# Antibody edits against bovine mannose-binding protein C

The surface covered here lies on the C-type lectin domain of bovine mannose-binding protein C: a phenylalanine-bearing strand, neighbouring helices with acidic and nonpolar side chains, and adjoining loops. The binder is an antibody Fv.

Target sequence: VGKKAFFTNGKKMPFNEVKTLCAQFQGRVATPMNAEENRALKDLVTEEAFLGITDQETEGKFVDLTGKGVTYQNWNDGEPNNASPGEHCVTLLSDGTWNDIACSASFLTVCE

Starting Fv: VH: EVQLVQSGAEVKKPGSSVKVSCKASGGNFRYYEISWVRQAPGQGLEWMGGIILLFGTINYAQKFQGRVTITADESTSTAYMELSSLRSEDTAVYYCARDLPHFAVIDDDEASWGQGTLVTVSS VL: NFMLTQPHSVSESPGKTVTISCTRSSGSIGSNYVYWYQQRPGSAPTTVIYRNSNRQSGVPDRFSGSIDSSSNSASLTISGLKTEDEADYYCQSLDSSTEAEVFGGGTKLTVL

Folding the sequences together gives this model.
Amino acid sequence: VGKKAFFTNGKKMPFNEVKTLCAQFQGRVATPMNAEENRALKDLVTEEAFLGITDQETEGKFVDLTGKGVTYQNWNDGEPNNASPGEHCVTLLSDGTWNDIACSASFLTVCE
Amino acid sequence: EVQLVQSGAEVKKPGSSVKVSCKASGGNFRYYEISWVRQAPGQGLEWMGGIILLFGTINYAQKFQGRVTITADESTSTAYMELSSLRSEDTAVYYCARDLPHFAVIDDDEASWGQGTLVTVSS
Amino acid sequence: NFMLTQPHSVSESPGKTVTISCTRSSGSIGSNYVYWYQQRPGSAPTTVIYRNSNRQSGVPDRFSGSIDSSSNSASLTISGLKTEDEADYYCQSLDSSTEAEVFGGGTKLTVL
């Protein structure tokens, strides 16, 4: 999509393992930068999948995996709603919207 | 534009092997599944197997398990299919195909088929 | 594992519309993408439809693909039939349980 390729091996795992697997394929966790990319990811994945966006460094401040604040966002209504302290990850829901979630939960691997 | 160019026609004796090559140009070889599909005279398309370089996976149709070997060389963007223990019913046109994979969305949406390689098995 | 069943032949007059069915014998047609290929006599196949309903580059918009969950089938519809559409048409889908690609038996389209 555009200049990016997105891919999944169909496996679900915690975020840190997803990061490791994407690196093994010489990629990184998918991070949609615009609506076109977000739609492509929605159409590719059949289940809730991790995105390469976290607030692990500073709670409430969601950044991509390079540490930059995200410009494109597609949060579900009322998200992010995290009240828990600590690290938080982001998933892509089946309708294409984003949800914040614990990084220790297991969700689909999708890489770029 | 993605192109797949296959090796030339072969005439083989029963019991021998054939190895057909499929050279890709114009695309990103690592992101596609290269499939091998054959077609006997007057018959439909029959999947033999495929390889996905991105994941390093190779799958074979059950019918050909044990007789077919699929490999690829990423440095030359070439896939190979070897069929052993040839029989007369293996006479067919053998195609390689680069399909848009179910596991990925890529910039290049164009699928491509090789021109086909006729393998004739006769005594 | 499953089979994909196509009619052996269909025929229709120039300018008319034809639909070629592809019925999945077990499991849901929606579980995996369906692809459609055209093979003119003496030629290699070409891809017409990918991922259920997307036309390959260069394919006229009179070709369309669709999925019908209630009949567990995919369909290739060709409107405004031209004599150049006379060909064999194959559907194909992945069997996730075996990782094998399954082809339909093919449909010979005659344009009279």

All structures and outcomes come from computational prediction, and none is measured. Numbering is sequential along each chain. Binder residues carry VH or VL, and unprefixed residues belong to the target. Each design is built on and compared with the baseline, the best design so far.

## Design 1

Problem: VH Ala104, in CDR-H3, rests against Phe7. What does VH A104I do?

Solution: It scores far above the start and becomes the baseline. The pose shifts: VH Ile104 meets Ala40 and Leu44, while VH His102, VH Ile104 and VH Ile106 form backbone hydrogen bonds with Thr8, Phe6 and Lys4, respectively. Some contacts disappear, including the bond from VH Phe103 to Thr8. The new backbone pairing may matter more than the isoleucine itself.

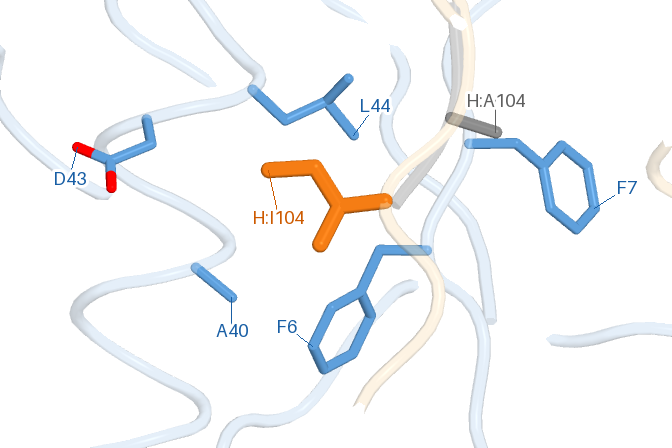
VH A104I, with the old side chain gray, the new one orange, and target Phe6, Phe7, Ala40 and Leu44 blue. These views use one predicted model apiece and draw its polar contacts as dashes; the description keeps to bonds found in a majority of the models.

## Design 2

Problem: VH Ile106 lies against Lys4 and pairs with its backbone. How does VH I106D fare?

Solution: The predicted effect is strongly negative. The antibody cannot be placed reliably, perhaps because aspartate removes nonpolar contact and brings negative charge near an acidic helix.

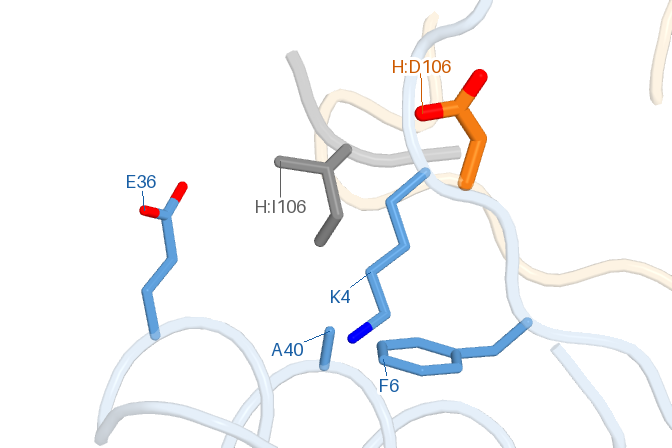
VH I106D laid onto the earlier pose, with Lys4, Phe6, Glu36 and Ala40.

## Design 3

Problem: VH His102 shares a backbone hydrogen bond with Thr8. What follows from VH H102L?

Solution: This design is far less likely to bind, by the model, and has no dependable pose. Leucine could make the same backbone bond, so that contact does not explain the loss.

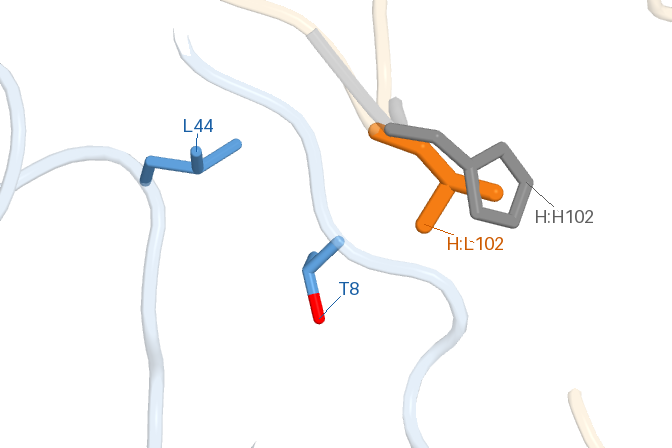
VH H102L beside Thr8 and Leu44.

## Design 4

Problem: VH Phe103 contacts Phe7. Where does VH F103M rank?

Solution: It scores below the baseline. Methionine still touches Phe7, and VH Ile106 adds contact with Phe6. A flexible side chain may cost more to hold against the target's ring.

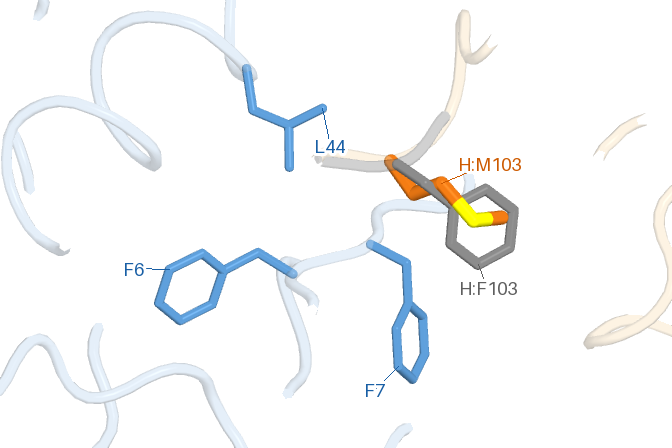
VH F103M with Phe6, Phe7 and Leu44.

## Design 5

Problem: VH Pro101 grazes Leu44, VH Phe103 meets Phe7, and VH Ile104 touches Ala40 and Leu44 while bonding to Phe6. What do VH P101E, F103I and I104A do together?

Solution: They are expected to enhance affinity, and all three carry forward. VH Glu101 remains peripheral, VH Ile103 contacts Phe7, and VH Ala104 keeps Leu44 and the backbone bond, so the pairing survives without isoleucine there. VH Ile106 gains Phe6 and Glu37, and VL Tyr33 gains a bond to the Leu44 backbone. No single edit can take the credit.

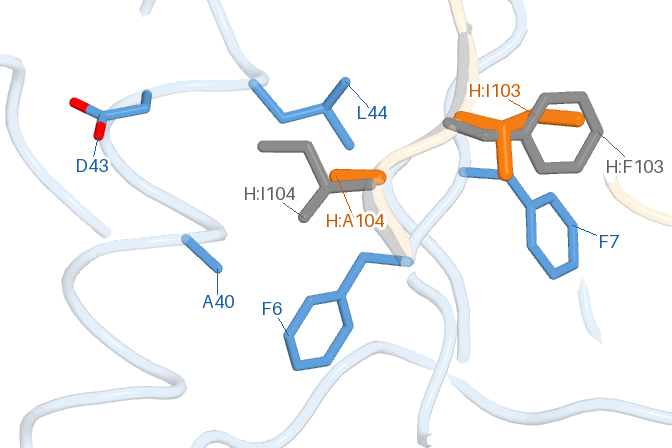
VH I104A and F103I with Phe6, Phe7, Ala40 and Leu44.

## Design 6

Problem: VH Leu54 and VH Ile103 both touch Phe7, while VH Asp107 sits near the similarly charged Glu36. What comes of VH L54I, I103Y and D107Y?

Solution: The combination scores far below the baseline, with no trustworthy placement. Crowding around Phe7 is one possibility, but the edits cannot be separated.

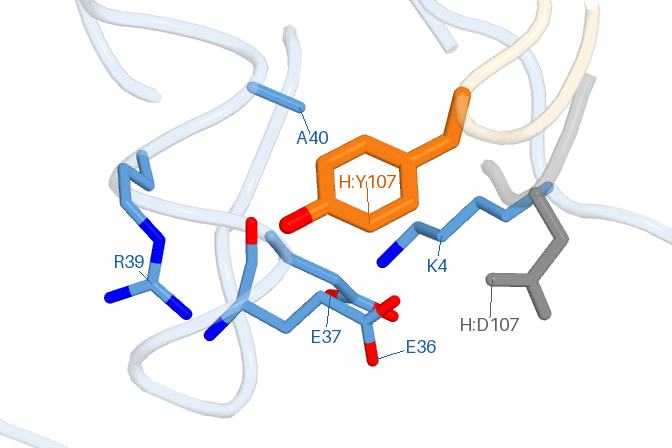
VH D107Y overlaid on the earlier pose, with Lys4, Glu36, Glu37 and Arg39.

## Design 7

Problem: VH Glu101 brushes Leu44, VH His102 pairs with Thr8, and VL Glu99 makes no lasting target contact. How do VH E101P, VH H102Y and VL E99D compare?

Solution: They are expected to reduce affinity sharply. Yet VH Tyr102 keeps the backbone bond and adds packing against Thr8 and Asn9, while VH Pro101 skims Leu44 and VL Asp99 skims Lys11. These contacts leave the drop unexplained.

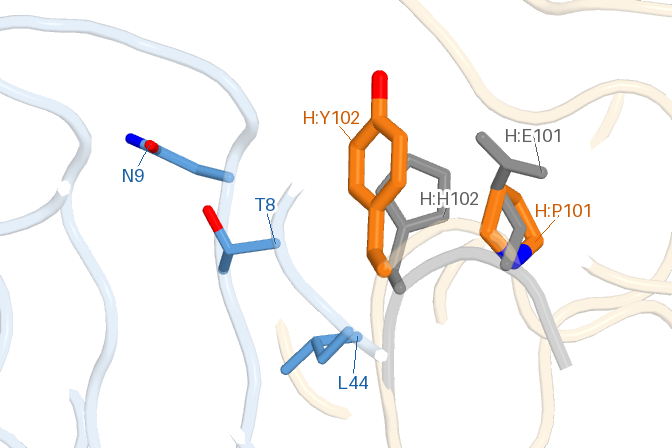
VH H102Y and E101P with Thr8, Asn9 and Leu44.

## Design 8

Problem: VL Tyr33, in CDR-L1, hydrogen-bonds to the backbone of Asp43, Leu44 and Val45 and leans on Leu44 and Thr46. What does VL Y33H change?

Solution: The predicted effect is strongly positive, making this the baseline. Histidine keeps those contacts except the Val45 bond. The VL Ser31 backbone now bonds to Thr46 and VL Arg51 presses against Asp43, although VH Asp109 also nears that acid. The smaller ring plausibly lets VL settle closer.

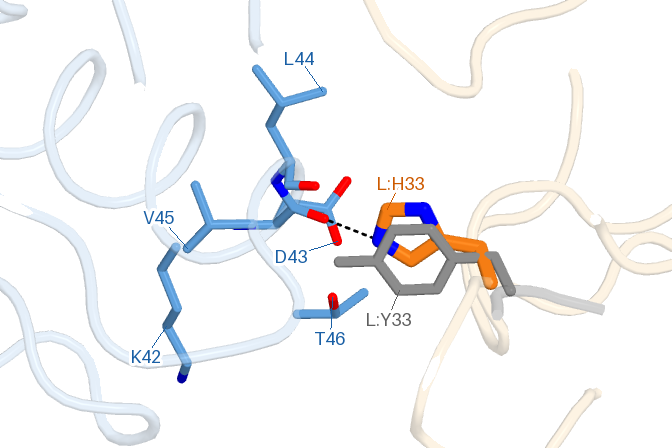
VL Y33H with Asp43, Leu44, Val45 and Thr46.

## Design 9

Problem: VH Leu54 reaches Phe7 from CDR-H2. What happens with VH L54V?

Solution: It scores about level with the baseline and is not kept. Valine still meets Phe7, VH Tyr31 joins it, and VH Arg30 bonds to the Phe25 backbone. A shorter nonpolar side chain apparently suffices.

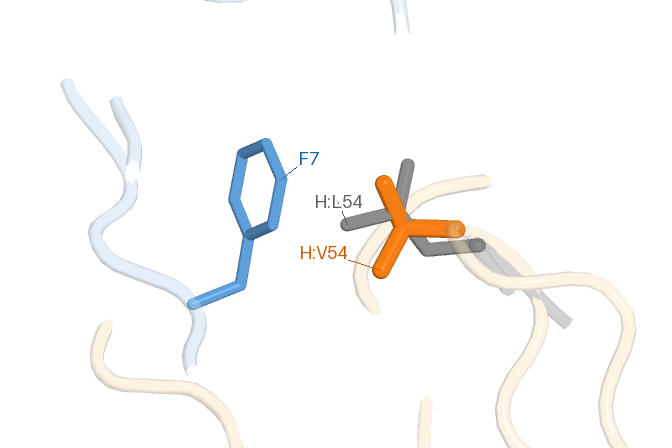
VH L54V beside Phe7.

## Design 10

Problem: VL Ser31 bonds to Thr46 through its own backbone. How does VL S31Y fare?

Solution: The predicted effect is roughly neutral, and serine stays. Tyrosine preserves the bond, probably because the side chain takes no part in it.

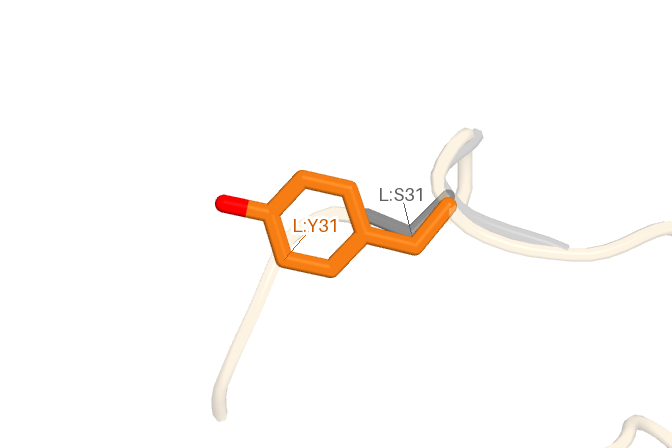
A close-up of VL S31Y.

## Design 11

Problem: VH His102 pairs with the Thr8 backbone. What does VH H102Y do alone?

Solution: Expected affinity hardly changes, so histidine remains. Tyrosine retains the bond and lies against Thr8 and Asn9. This points toward VH E101P or VL E99D for the loss in design 7, although the baseline has since changed.

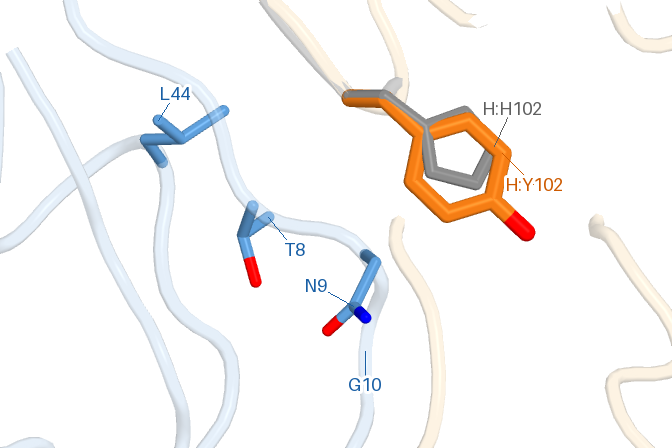
VH H102Y with Thr8, Asn9, Gly10 and Leu44.

## Design 12

Problem: VH His102 bonds to Thr8, VH Ile103 contacts Phe7, and VL Arg51 touches Leu44 and forms a salt bridge with Asp43. What follows from VH H102S, VH I103L and VL R51H?

Solution: By the model, this design is much less likely to bind, and its pose is uncertain. Losing the ring at VH 102 or the arginine's salt bridge could contribute, but neither is isolated.

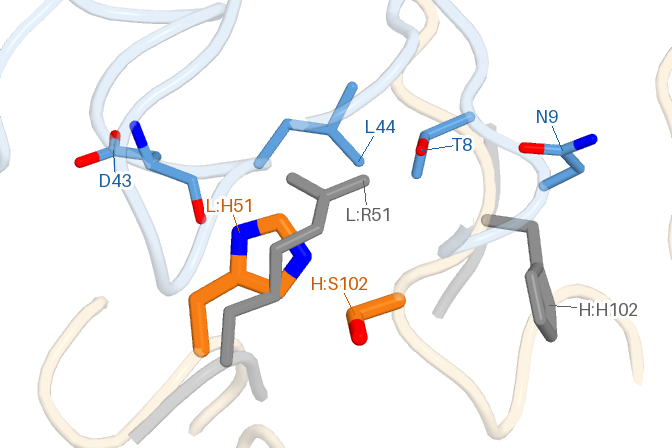
VL R51H and VH H102S with Thr8, Asn9, Asp43 and Leu44.

## Design 13

Problem: VH Phe55 covers Phe7, Thr8, Asn9 and Phe25; VH His102 pairs with Thr8; VH Ile106 touches Lys4, Phe6, Glu36 and Glu37. Where does the combination VH F55S, H102W and I106E rank?

Solution: It scores far below the baseline, and no reliable complex emerges. Glutamate near the acidic helix echoes design 2, though the lost phenyl ring or the bulky tryptophan may also matter.

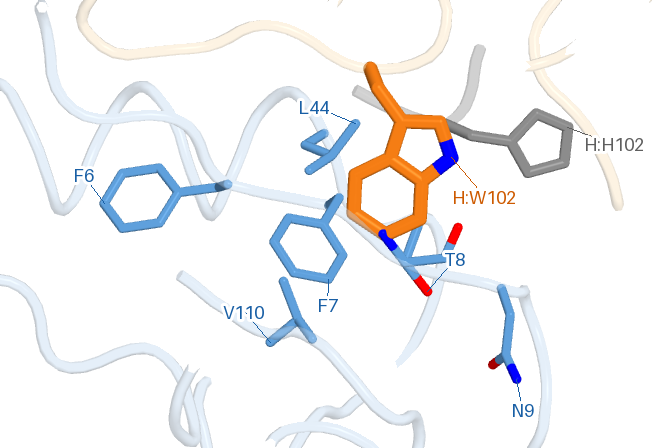
VH H102W placed on the earlier pose, with Phe7, Thr8, Asn9 and Leu44.

## Design 14

Problem: VH Asp99 has no consistent target contact, VH Glu101 grazes Leu44, and VH Val105 skims Lys3, Lys4 and Ala5. What do VH D99S, E101G and V105I do?

Solution: The predicted effect is negative. The replacements are equally peripheral, but VL His33 loses its bond to Leu44. A change in CDR-H3 shape or flexibility might be responsible.

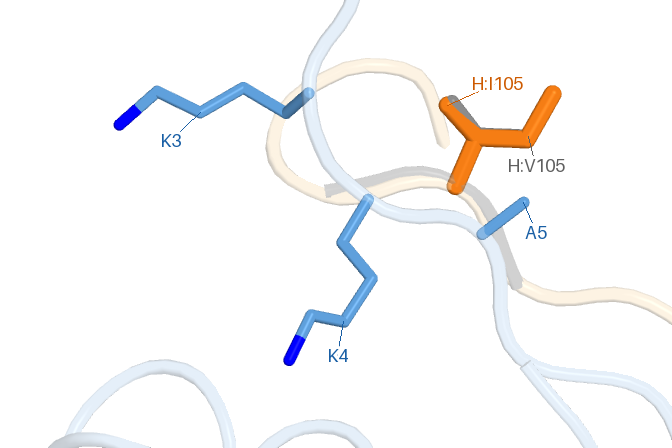
VH V105I beside Lys3, Lys4 and Ala5.

## Design 15

Problem: VL His33 bonds to the Asp43 and Leu44 backbone and rests on Leu44 and Thr46. What about VL H33D?

Solution: The edit is expected to reduce affinity. Aspartate only brushes these residues, and the salt bridge from VL Arg51 to Asp43 disappears. Small size alone seems insufficient: aspartate lacks a ring and may repel Asp43.

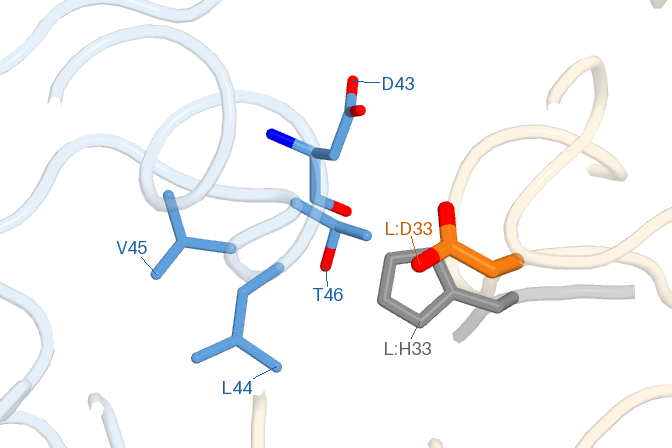
VL H33D with Asp43, Leu44, Val45 and Thr46.

## Design 16

Problem: VH Asp107 forms a salt bridge with Lys3 and lies near Glu36. How does VH D107A compare?

Solution: It scores about the same and is not adopted. Alanine scarcely reaches either residue, so lost attraction and relieved repulsion may cancel.

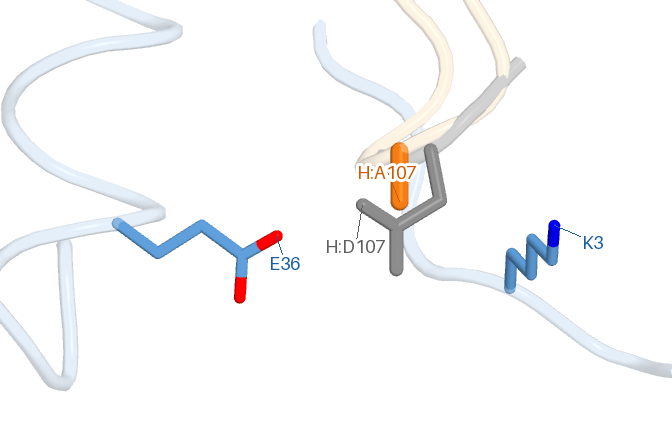
VH D107A with Lys3 and Glu36.

## Design 17

Problem: VL Asn54, in CDR-L2, hydrogen-bonds to Asp43. What results from VL N54K?

Solution: The design is about as likely to bind, by the model, and the baseline stands. Lysine contacts Asp43 and forms a salt bridge, but VL Arg51 loses its own, suggesting an even trade.

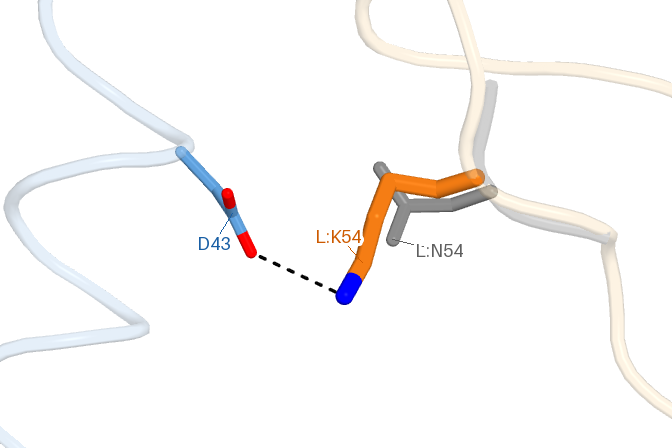
VL N54K beside Asp43.

## What the target wants

The best overall is design 8, which carries VH P101E, VH F103I and VL Y33H. It scores far above the start, with a confidently predicted interface.

Final sequence: VH: EVQLVQSGAEVKKPGSSVKVSCKASGGNFRYYEISWVRQAPGQGLEWMGGIILLFGTINYAQKFQGRVTITADESTSTAYMELSSLRSEDTAVYYCARDLEHIAVIDDDEASWGQGTLVTVSS VL: NFMLTQPHSVSESPGKTVTISCTRSSGSIGSNHVYWYQQRPGSAPTTVIYRNSNRQSGVPDRFSGSIDSSSNSASLTISGLKTEDEADYYCQSLDSSTEAEVFGGGTKLTVL

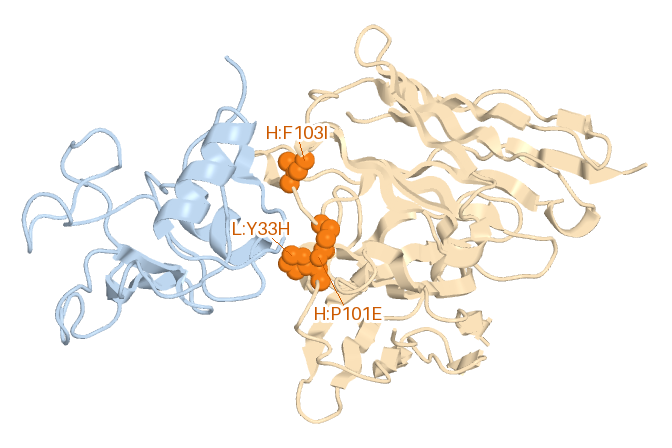
The final complex, with the target pale blue, the binder pale orange, and side chains that differ from the start as orange spheres.

The predictions favor a CDR-H3 whose backbone pairs with Thr8, Phe6 and Lys4 through VH 102, 104 and 106. Histidine or tyrosine suits VH 102, alanine suffices at VH 104 alongside VH Glu101 and VH Ile103, and nonpolar isoleucine suits VH 106. Around Phe7, they favor a hydrophobic cluster of VH Phe55, VH Ile103 and leucine or valine at VH 54.

Along Asp43 to Thr46, the preferred design offers a compact hydrogen-bonding ring, VL His33, and a positive partner for Asp43, VL Arg51. VL 31, VL 54 and VH 107 tolerate the single edits tried.

The predictions argue against aspartate at VH 106 or VL 33, both near target acids, and against leucine at VH 102 or methionine at VH 103.